# Nanobody mutations at a profilin interface

The target is profilin from Euthyneura.

Target sequence: MSAWDAYIQNMKTSGLHVCGIYGLEGSAWAQTPEIKASQQEIAAIVSGIHSQNFSNGVQIGGVRYTVIRYFSDTVTAKCRGAAKEEENYLVHAALAKTCIIIGGMCGPSERDTAKIVEDIRDYLVRSNF

Starting nanobody (VHH), numbered sequentially along the chain: EVQLLESGGGEVQPGGSLRLSCAASGFTFSGSIMHWYRQAPGKQREWVSTIADPAHPRYASSVKGRFTISRDNAKNTLYLQMSSLRAEDTAVYYCAKDRITGTRVSYEKYWGQGTLVTVKP

Predicted starting complex, target first:
């Protein structure tokens, strides 16, 4: 059990189907295995937020996501081409100081994804991550 | 019930070293982010260091390079190795743990009683 696992479990219990916490270079600190994010994919998301440029979209687990919106420290994207319809996640990524928190959900409550991810991001920032 | 008990404080000369310990019980220690804070006389409690796992410790700028946070999950113990101590490091040092349960994240922490470190002039 890792100290990060409590935050993963909190996000899952709050309704996320996939989630993870990653260093800014993309290495996983903890994640649900279903997210299947590669280091390169996470690093690209971090770079996109820093540069405010998502012209190439977002990719997670080899699957392309269409960016819906982004702000100075977040991006939201929706998958349209997953093998299973229930895996067409709405994902939200939020930057902390030393890591990035990513989570996704599909279904009628998917609008809650950003709040769930950002609550954990804000907590980790207050804990100096 | 969560219990945090600091030890290892004492008097030391400038440039000296001390190792603080925090014995933890009443929770799953390995599943918690742990912190050191300190409070000097007449000042507000200030953050010193944080550890979730050994790869990603965090330090206040005033102690970086001089203090090392570590944990031994088998012994349920948090440590702070302090070196190159200065008069400004004189404070009561507190062990702290995050509160997170279920679907709730609390910004409040559990606190130990503290251990006094005095760096002599």
């Amino acid at each position: 059990m890792s100290a990060w696992d409590a935050y993963i479990q909190n996000m899952k219990t709050s309704g996320l189907h996939v989630c993870g916490i990653y260093g800014l270079e993309g290495s996983a600190w903890a994640q649900t295995p279903e997210i299947k994010a590669s280091q390169q994919e996470i690093a690209a998301i971090v770079s996109g937020i820093h540069s405010q440029n998502f012209s190439n979209g977002v990719q997670i687990g080899g699957v392309r996501y269409t960016v819906i919106r982004y702000f100075s420290d977040t991006v939201t994207a929706k998958c349209r081409g997953a093998a299973k319809e229930e895996e067409n996640y709405l994902v939200h990524a939020a930057l902390a100081k030393t890591c990035i928190i990513i989570g996704g959900m599909c279904g009628p409550s998917e609008r809650d994804t950003a709040k769930i991810v950002e609550d954990i991001r804000d907590y980790l920032v207050r804990s100096n991550f | 019930e969560v219990q945090l008990l600091e030890s290892g404080g004492g008097e030391v000369q400038p440039g000296g070293s001390l190792r603080l310990s925090c014995a933890a019980s009443g929770f799953t220690f390995s599943g918690s982010i742990m912190h050191w804070y300190r409070q000097a006389p007449g000042k507000q409690r200030e953050w010193v260091s944080t550890i979730a796992d050994p790869a990603h410790p965090r330090y206040a700028s005033s102690v970086k390079g001089r203090f090392t946070i570590s944990r031994d999950n088998a012994k349920n113990t948090l440590y702070l190795q302090m070196s190159s101590l200065r008069a400004e490091d004189t404070a009561v040092y507190y062990c702290a743990k995050d509160r997170i349960t279920g679907t709730r994240v609390s910004y409040e922490k559990y606190w130990g009683q503290g251990t006094l470190v005095t760096v002599k002039p």

All structures and binding outcomes here are computer predictions based on how a model scores the interface, not measurements.

## The CDR loops and profilin's terminal regions

Q: Nanobody His35 rests against target Ser127, and Gly102 in CDR3 makes a backbone hydrogen bond to target Asn10. What does H35S + G102E do?

A: It brings a predicted gain and becomes the parent, the design on which further mutations are made. Ser35 has no stable contact, while Glu102 keeps the backbone bond and takes over from binder Thr103 against target Thr13. Binder Arg99 and Thr101 add backbone bonds to target Tyr123 and Asn10, although Asp98 loses its bond to Tyr123. CDR3 may be better seated, but neither mutation can be credited alone.

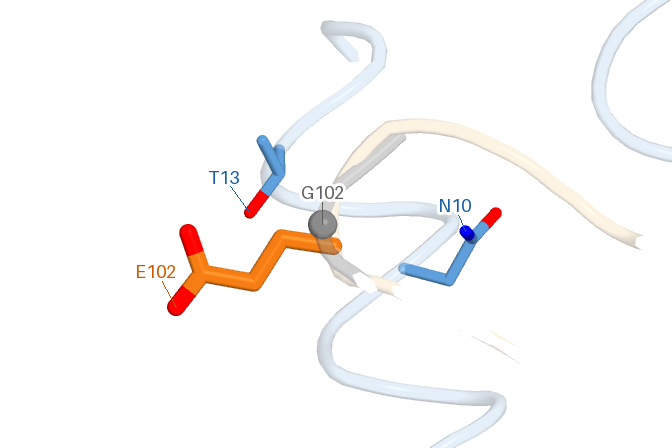
G102E beside target Asn10 and Thr13, with the old side chain gray, the new one orange and target residues blue. Each close-up shows one of several predicted models, with close polar atoms joined by dashes; only those that persist from model to model count as bonds in the text.

Q: Binder Thr50 lies against target Phe129, and binder Val105 against target Tyr123. How does T50H + V105T fare?

A: The modelled interaction gets much weaker, and the parent stays. The variant cannot be placed reliably, so there are no contacts to compare. Histidine may be too bulky near Phe129, or threonine too polar for the Tyr123 ring.

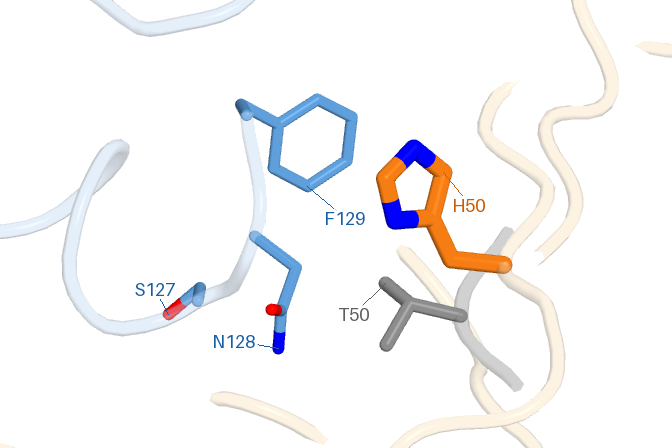
T50H with target Ser127, Asn128 and Phe129.

Q: Gly31 in CDR1 only grazes target Met1, Ser2, Ala3 and Ala6, while Asp53 in CDR2 hydrogen-bonds to target Trp4. What follows from G31D + D53K?

A: A large predicted loss follows, with no dependable model of the complex. Lysine's side chain cannot accept a hydrogen bond from tryptophan as aspartate's can. That is a plausible cause, though the new charge at position 31 could also contribute.

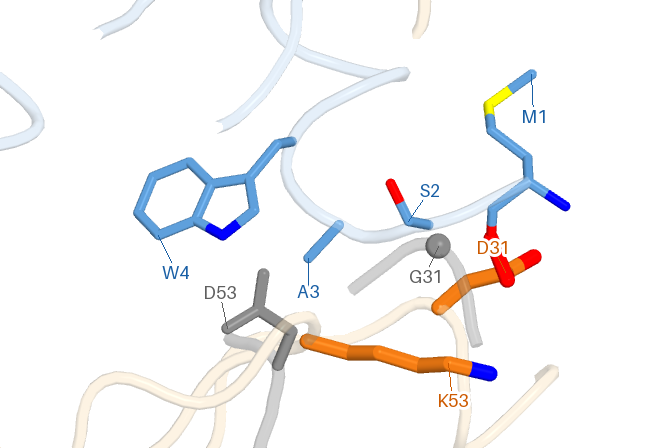
G31D + D53K near target Met1, Ser2, Ala3 and Trp4.

Q: Binder Asp98 hydrogen-bonds to target Tyr7 and leans on Tyr123, and Gly31 still skims profilin's N-terminus. How does G31L + D98E compare with the parent?

A: It is inferior by the score and is dropped. Leu31 reaches target Met1 and Ser2, while Glu98 bonds to target Tyr123 and Ser127 instead of Tyr7. The longer acid may sit awkwardly at the base of CDR3, but this pair alone cannot assign the loss.

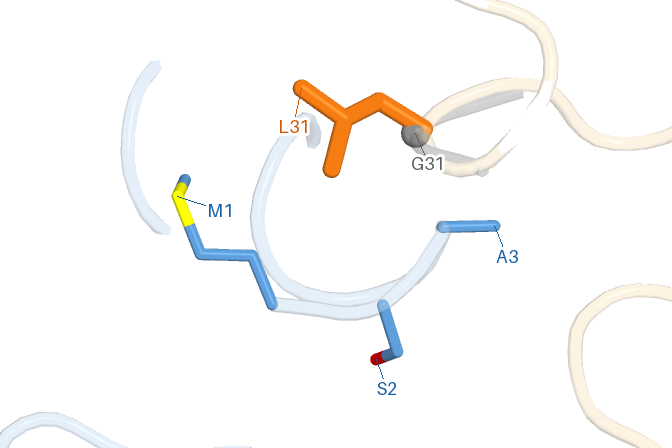
G31L next to target Met1, Ser2 and Ala3.

## CDR2 and the C-terminal tail

Q: Binder Arg58 contacts target Thr98 and Phe129 and hydrogen-bonds to the Asn128 backbone, with the like charge of target Lys97 nearby. Binder Asp53 bonds to target Trp4. What is the effect of D53N + R58I?

A: The variant is far inferior by the score. Ile58 touches Asn128 and Phe129 without the hydrogen bond, and Asn53 exchanges the Trp4 bond for a backbone link to target Ala3. Binder Ser30, His56 and Glu102 also lose hydrogen bonds, while Arg104 gains one. Disturbing two polar contacts of CDR2 at once probably accounts for the loss.

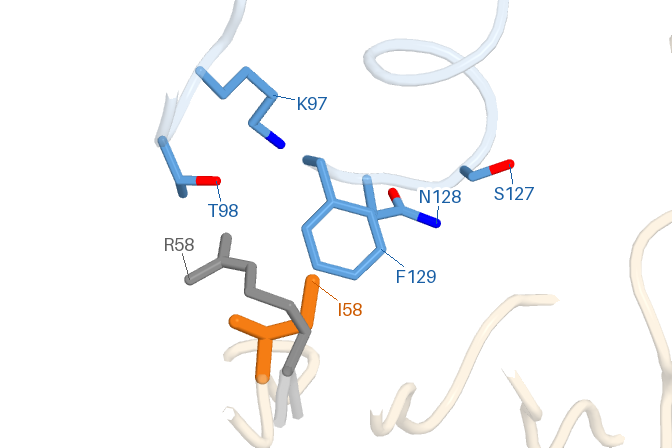
R58I among target Lys97, Thr98, Asn128 and Phe129.

Q: R58D reverses the charge near target Lys97, replacing the arginine that meets target Thr98, Asn128 and Phe129. What happens?

A: This single mutation causes a large predicted loss, and the binding geometry becomes uncertain. Arginine's reach and its ability to donate a hydrogen bond seem to matter more than any repulsion from Lys97. Aspartate's side chain offers neither.

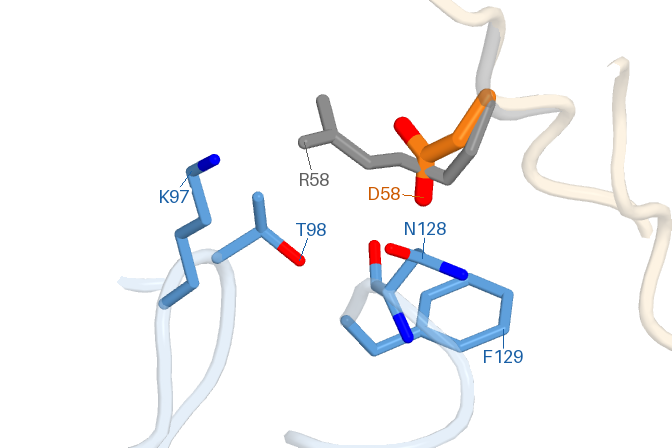
R58D superimposed on the parent's pose, near target Lys97, Thr98, Asn128 and Phe129.

Q: Binder Arg58 bonds to the backbone of target Asn128, and binder Glu102 contacts target Asn10 and Thr13. What comes of R58K + E102Q?

A: The modelled interaction again gets much weaker, so the parent is retained. Gln102 reproduces glutamate's contacts. Lys58 still lies on target Thr98 and Phe129 but lacks the Asn128 bond, and binder Asp53 loses its bond to target Trp4. This suggests that position 58 needs the guanidinium group as well as a positive charge, although E102Q is not tested separately.

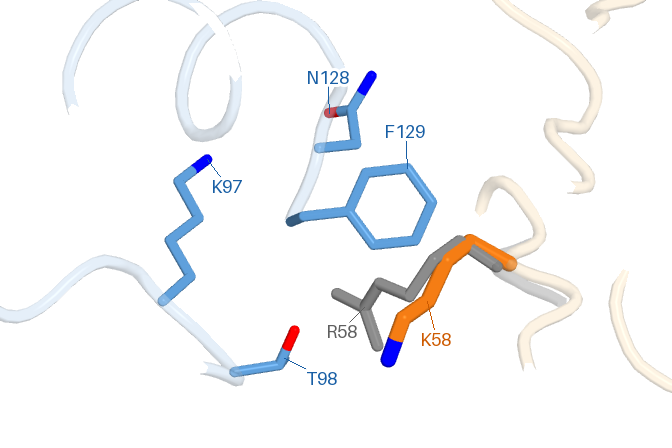
R58K with target Lys97, Thr98, Asn128 and Phe129.

## The N-terminus and the C-terminal helix

Q: Binder Gly31 has no side chain and makes only faint contact with profilin's first few residues. What does G31L do by itself?

A: It is superior by the score and becomes the parent. Leu31 settles against target Met1, a hydrophobic pairing that plausibly explains the gain. Binder Ala52 also meets target Phe129, and binder Arg104 makes a backbone bond to target Asn10. Since leucine helps alone, the earlier loss with G31L + D98E points to Glu98.

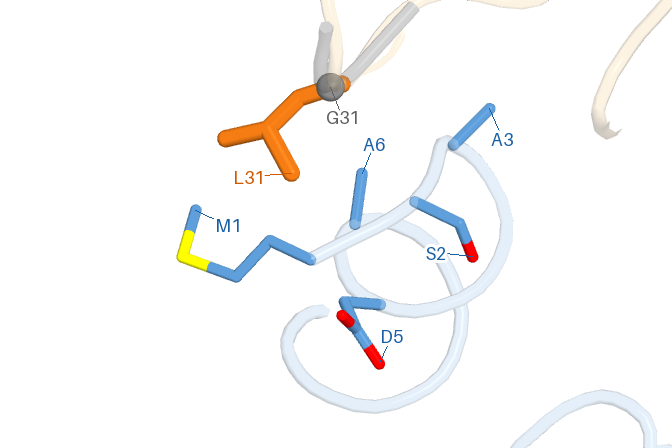
G31L alongside target Met1, Ser2, Ala3, Asp5 and Ala6.

Q: Binder Ile33 sits among target Trp4, Tyr7 and Phe129, and binder Tyr107 lies against target Tyr123 and Arg126. How does I33M + Y107D fare?

A: The modelled interaction gets stronger, and both mutations pass into the new parent. Met33 touches the same three rings, while Asp107 forms a salt bridge with Arg126. Binder Glu102 regains target Thr13, though the Ala52 contact with Phe129 and backbone bonds to Tyr123 disappear. The charge pair is an appealing explanation, but flexible methionine may also fit the aromatic cluster better.

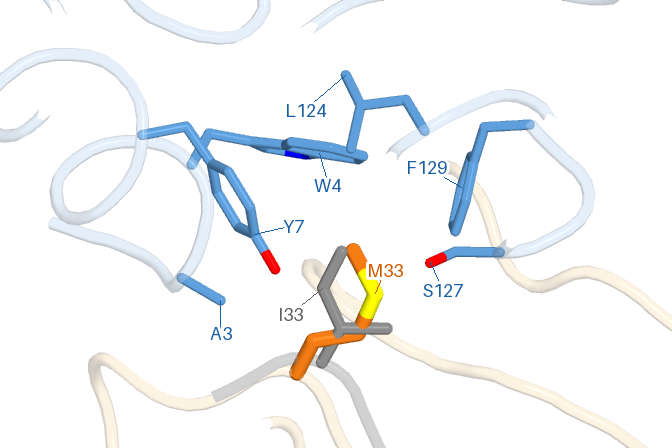
I33M amid target Trp4, Tyr7, Leu124 and Phe129.

Q: Val105 in CDR3 rests on target Tyr123. What does V105L change?

A: The prediction is about level, and valine stays. Leu105 extends to target Asp119 and Ile120 as well as Tyr123, and binder Ser106 gains a backbone bond to Tyr123. There appears to be room for a larger aliphatic group, with little reward for filling it.

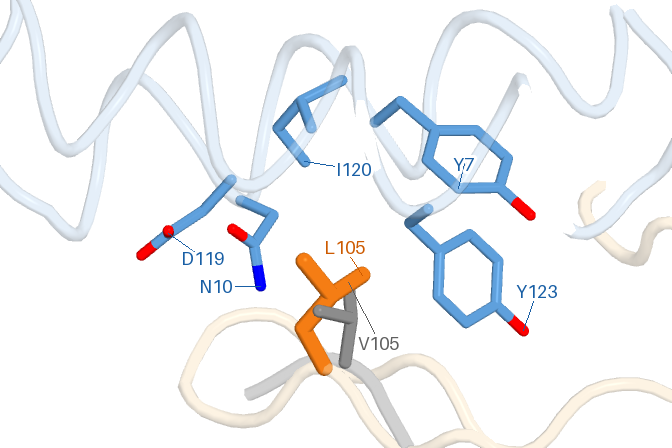
V105L facing target Asp119, Ile120 and Tyr123.

Q: Binder Thr50 still contacts target Phe129. What is the result of T50H alone?

A: The result is a large predicted loss. His50 hydrogen-bonds to the backbone of target Ser127 and touches Asn128 and Phe129, while binder Asp53 no longer rests against target Trp4. The added contacts do not explain the outcome, but the larger ring may shift CDR2 unfavorably. That would also fit the loss with T50H + V105T.

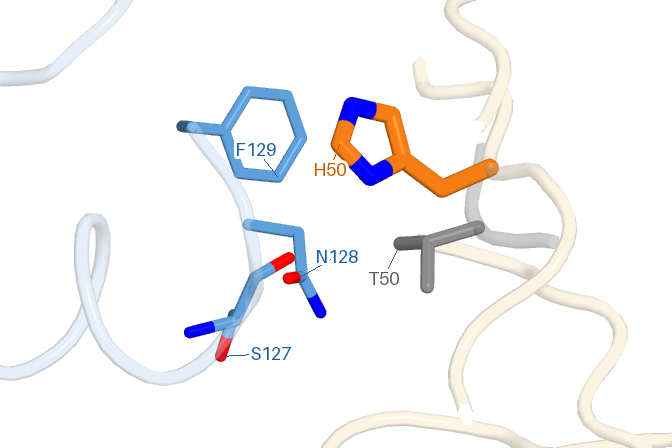
T50H beside target Ser127, Asn128 and Phe129.

## CDR2 and CDR3 along the helices

Q: Binder Arg99 merely brushes target Tyr123, and binder Ile100 lies across target Ala6, Tyr7 and Asn10. How does R99G + I100L compare?

A: It roughly ties with the parent by the score and is not kept. Leu100 covers the same residues as isoleucine. Binder Gly99 and Ser106 form backbone bonds to Tyr123, while Asp107 loses some packing against target Arg126. The Arg99 side chain looks dispensable, unless opposing effects cancel.

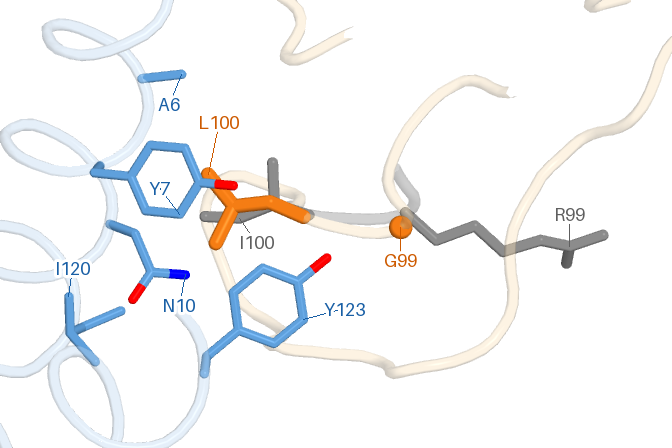
R99G + I100L with target Ala6, Tyr7, Asn10 and Tyr123.

Q: Binder Asp53 both hydrogen-bonds to and presses against target Trp4, whereas binder Ser106 hardly reaches target Tyr123. What does D53V + S106P do?

A: It makes the modelled interaction much weaker. Val53 gives up Trp4 for a backbone bond to target Ala3, binder Ser30 loses its own bond to Ala3, and binder His56 leaves target Trp29. New packing, including Pro106 on Tyr123 and binder Pro54 on Trp4, does not compensate. Aspartate probably helps position CDR2, though proline could also constrain CDR3 unfavorably.

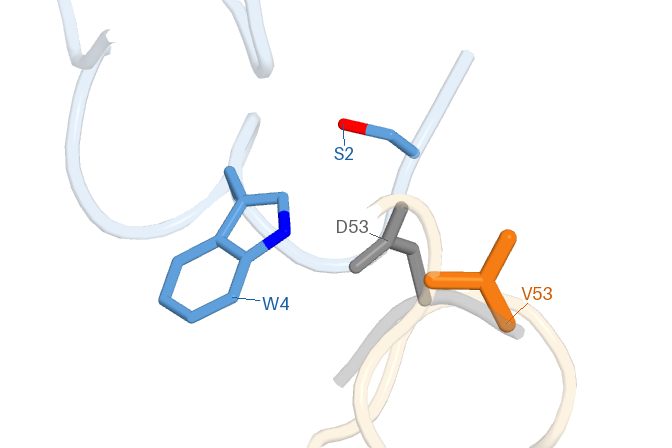
D53V near target Ser2 and Trp4.

Q: Binder Glu102 has a backbone bond to target Asn10 and touches Thr13, while binder Val105 meets target Tyr123. What follows from E102L + V105I?

A: Predicted binding hardly moves, so the parent stands. Leu102 retains both contacts and adds target Gln9, Ile105 adds target Asp119 and Ile120, and binder Ile100 loses target Ala6. Position 102 seems not to need a charge, consistent with a hydrogen bond made through the backbone.

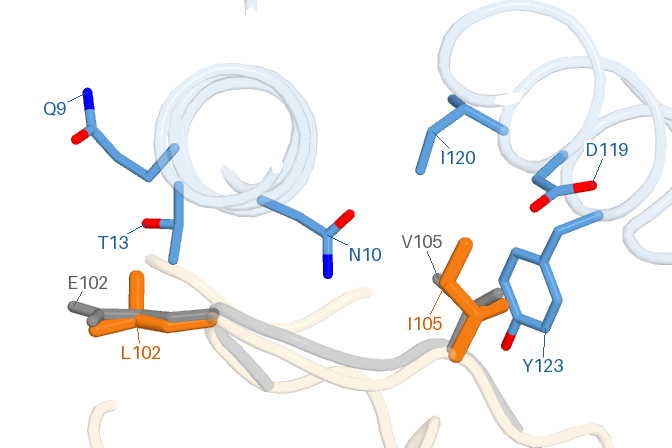
E102L + V105I with target Gln9, Asn10, Thr13, Asp119, Ile120 and Tyr123.

Q: Binder Ala55 has no consistent partner on profilin, and binder Asp98 hydrogen-bonds to target Tyr7. How does A55E + D98P fare?

A: By the score it is about even with the parent, which stays. Glu55 finds no partner either, and Pro98 only skims target Tyr7 and Tyr123. Binder Val105 picks up target Ile120 as Ile100 loses target Asn10. The Tyr7 bond appears expendable, so the earlier cost of Glu98 more likely reflects the fit of its longer side chain.

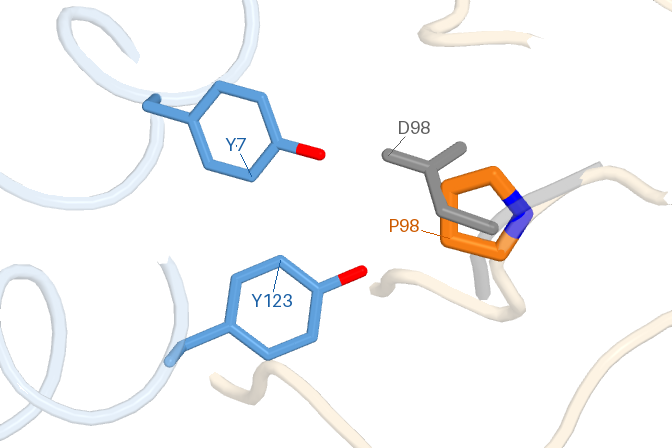
D98P beside target Tyr7 and Tyr123.

## Around Met1, Trp4 and Trp29

Q: Binder Ala52 touches target Trp4, and binder Asp107 pairs with target Arg126. What is the effect of A52M + D107E?

A: There is a predicted loss, and the variant is set aside. Glu107 preserves the salt bridge, and Met52 spreads over target Ala3, Trp4, Tyr7 and Phe129. Binder Met33 trades Trp4 for target Ser127, and Ile100 loses target Ala6. The two methionines may compete for space, although a cost from the longer acid cannot be excluded.

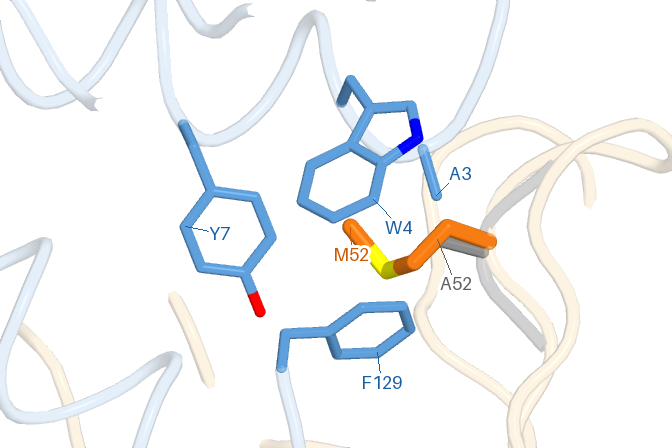
A52M among target Ala3, Trp4, Tyr7 and Phe129.

Q: Binder Leu31 lies against target Met1, and binder Arg104 makes only marginal contact with target Asn10. What comes of L31I + R104Y?

A: The pair is inferior by the score. Ile31 touches target Met1 and Ser2, Tyr104 remains marginal, and binder Ser30 loses its backbone bond to target Ala3. Isoleucine branches close to the backbone and might disturb CDR1, but the contacts do not settle which mutation is responsible.

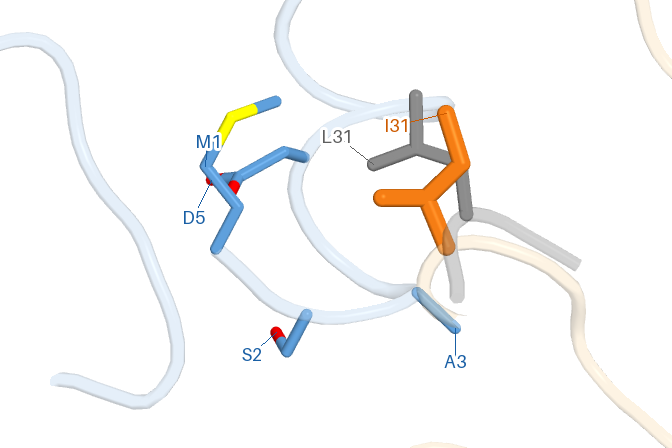
L31I next to target Met1, Ser2, Ala3 and Asp5.

Q: His56 in CDR2 rests on target Trp29 and hydrogen-bonds to it. What does H56F do?

A: The modelled interaction is essentially unchanged, and histidine is retained. Phe56 leaves Trp29 and just grazes target Phe129. Binder Ser30 loses its bond to target Ala3, and Asp53 loses its former contacts with target Trp4. Backbone bonds from binder Ala52 and Asp53 to Trp4 appear instead and may make up the difference.

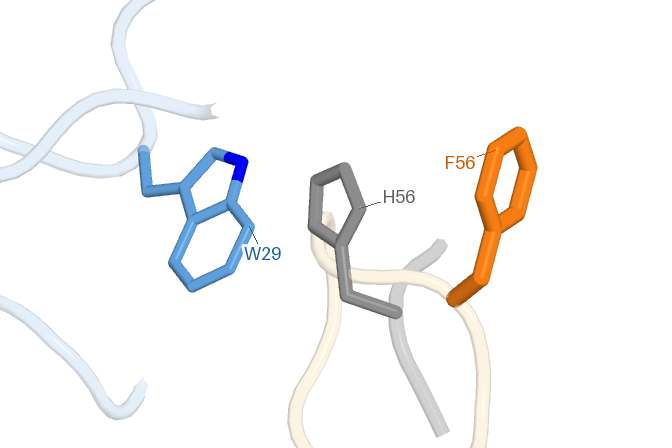
H56F with target Trp29.

## The interface as a whole

The best design carries G31L + I33M + H35S + G102E + Y107D. It is far superior to the starting nanobody by the score, and its interface is predicted with confidence.

Its sequence: EVQLLESGGGEVQPGGSLRLSCAASGFTFSLSMMSWYRQAPGKQREWVSTIADPAHPRYASSVKGRFTISRDNAKNTLYLQMSSLRAEDTAVYYCAKDRITETRVSDEKYWGQGTLVTVKP

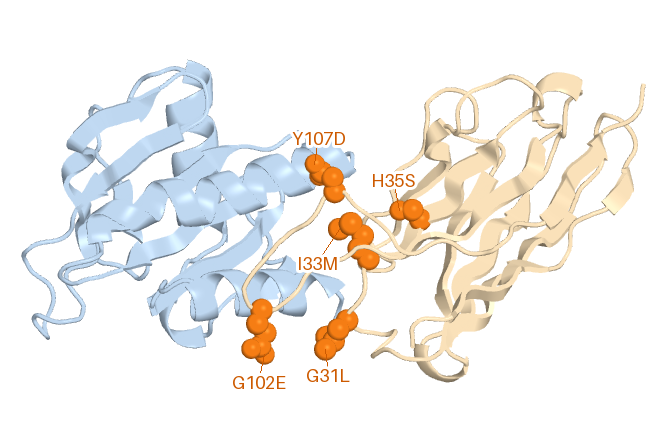
The final complex, with profilin pale blue, the nanobody pale orange and side chains that differ from the start as orange spheres.

The predictions favor a binder whose CDR2 spans profilin's Trp4 and its C-terminal Asn128 and Phe129. Single mutations give the clearest support to Arg58, which bonds to the tail's backbone, and to compact Thr50. Asp53 facing Trp4 and a small residue at 52 also look preferable, though these are only changed in pairs.

Around this core, the model favors leucine at 31 against target Met1 and a hydrophobic side chain at 33 among the target's aromatic rings. In CDR3 it favors aliphatic residues at 100 and 105, backbone bonds to target Asn10, and probably aspartate at 107 opposite target Arg126. Binder positions 55, 56, 99 and 102 appear more tolerant.

The predictions argue against replacing Arg58 or Asp53, adding bulk at 50 or 52, and lengthening Asp98 to glutamate. They give little reward for extra contacts alone, especially when these come at the expense of how CDR2 sits on the target.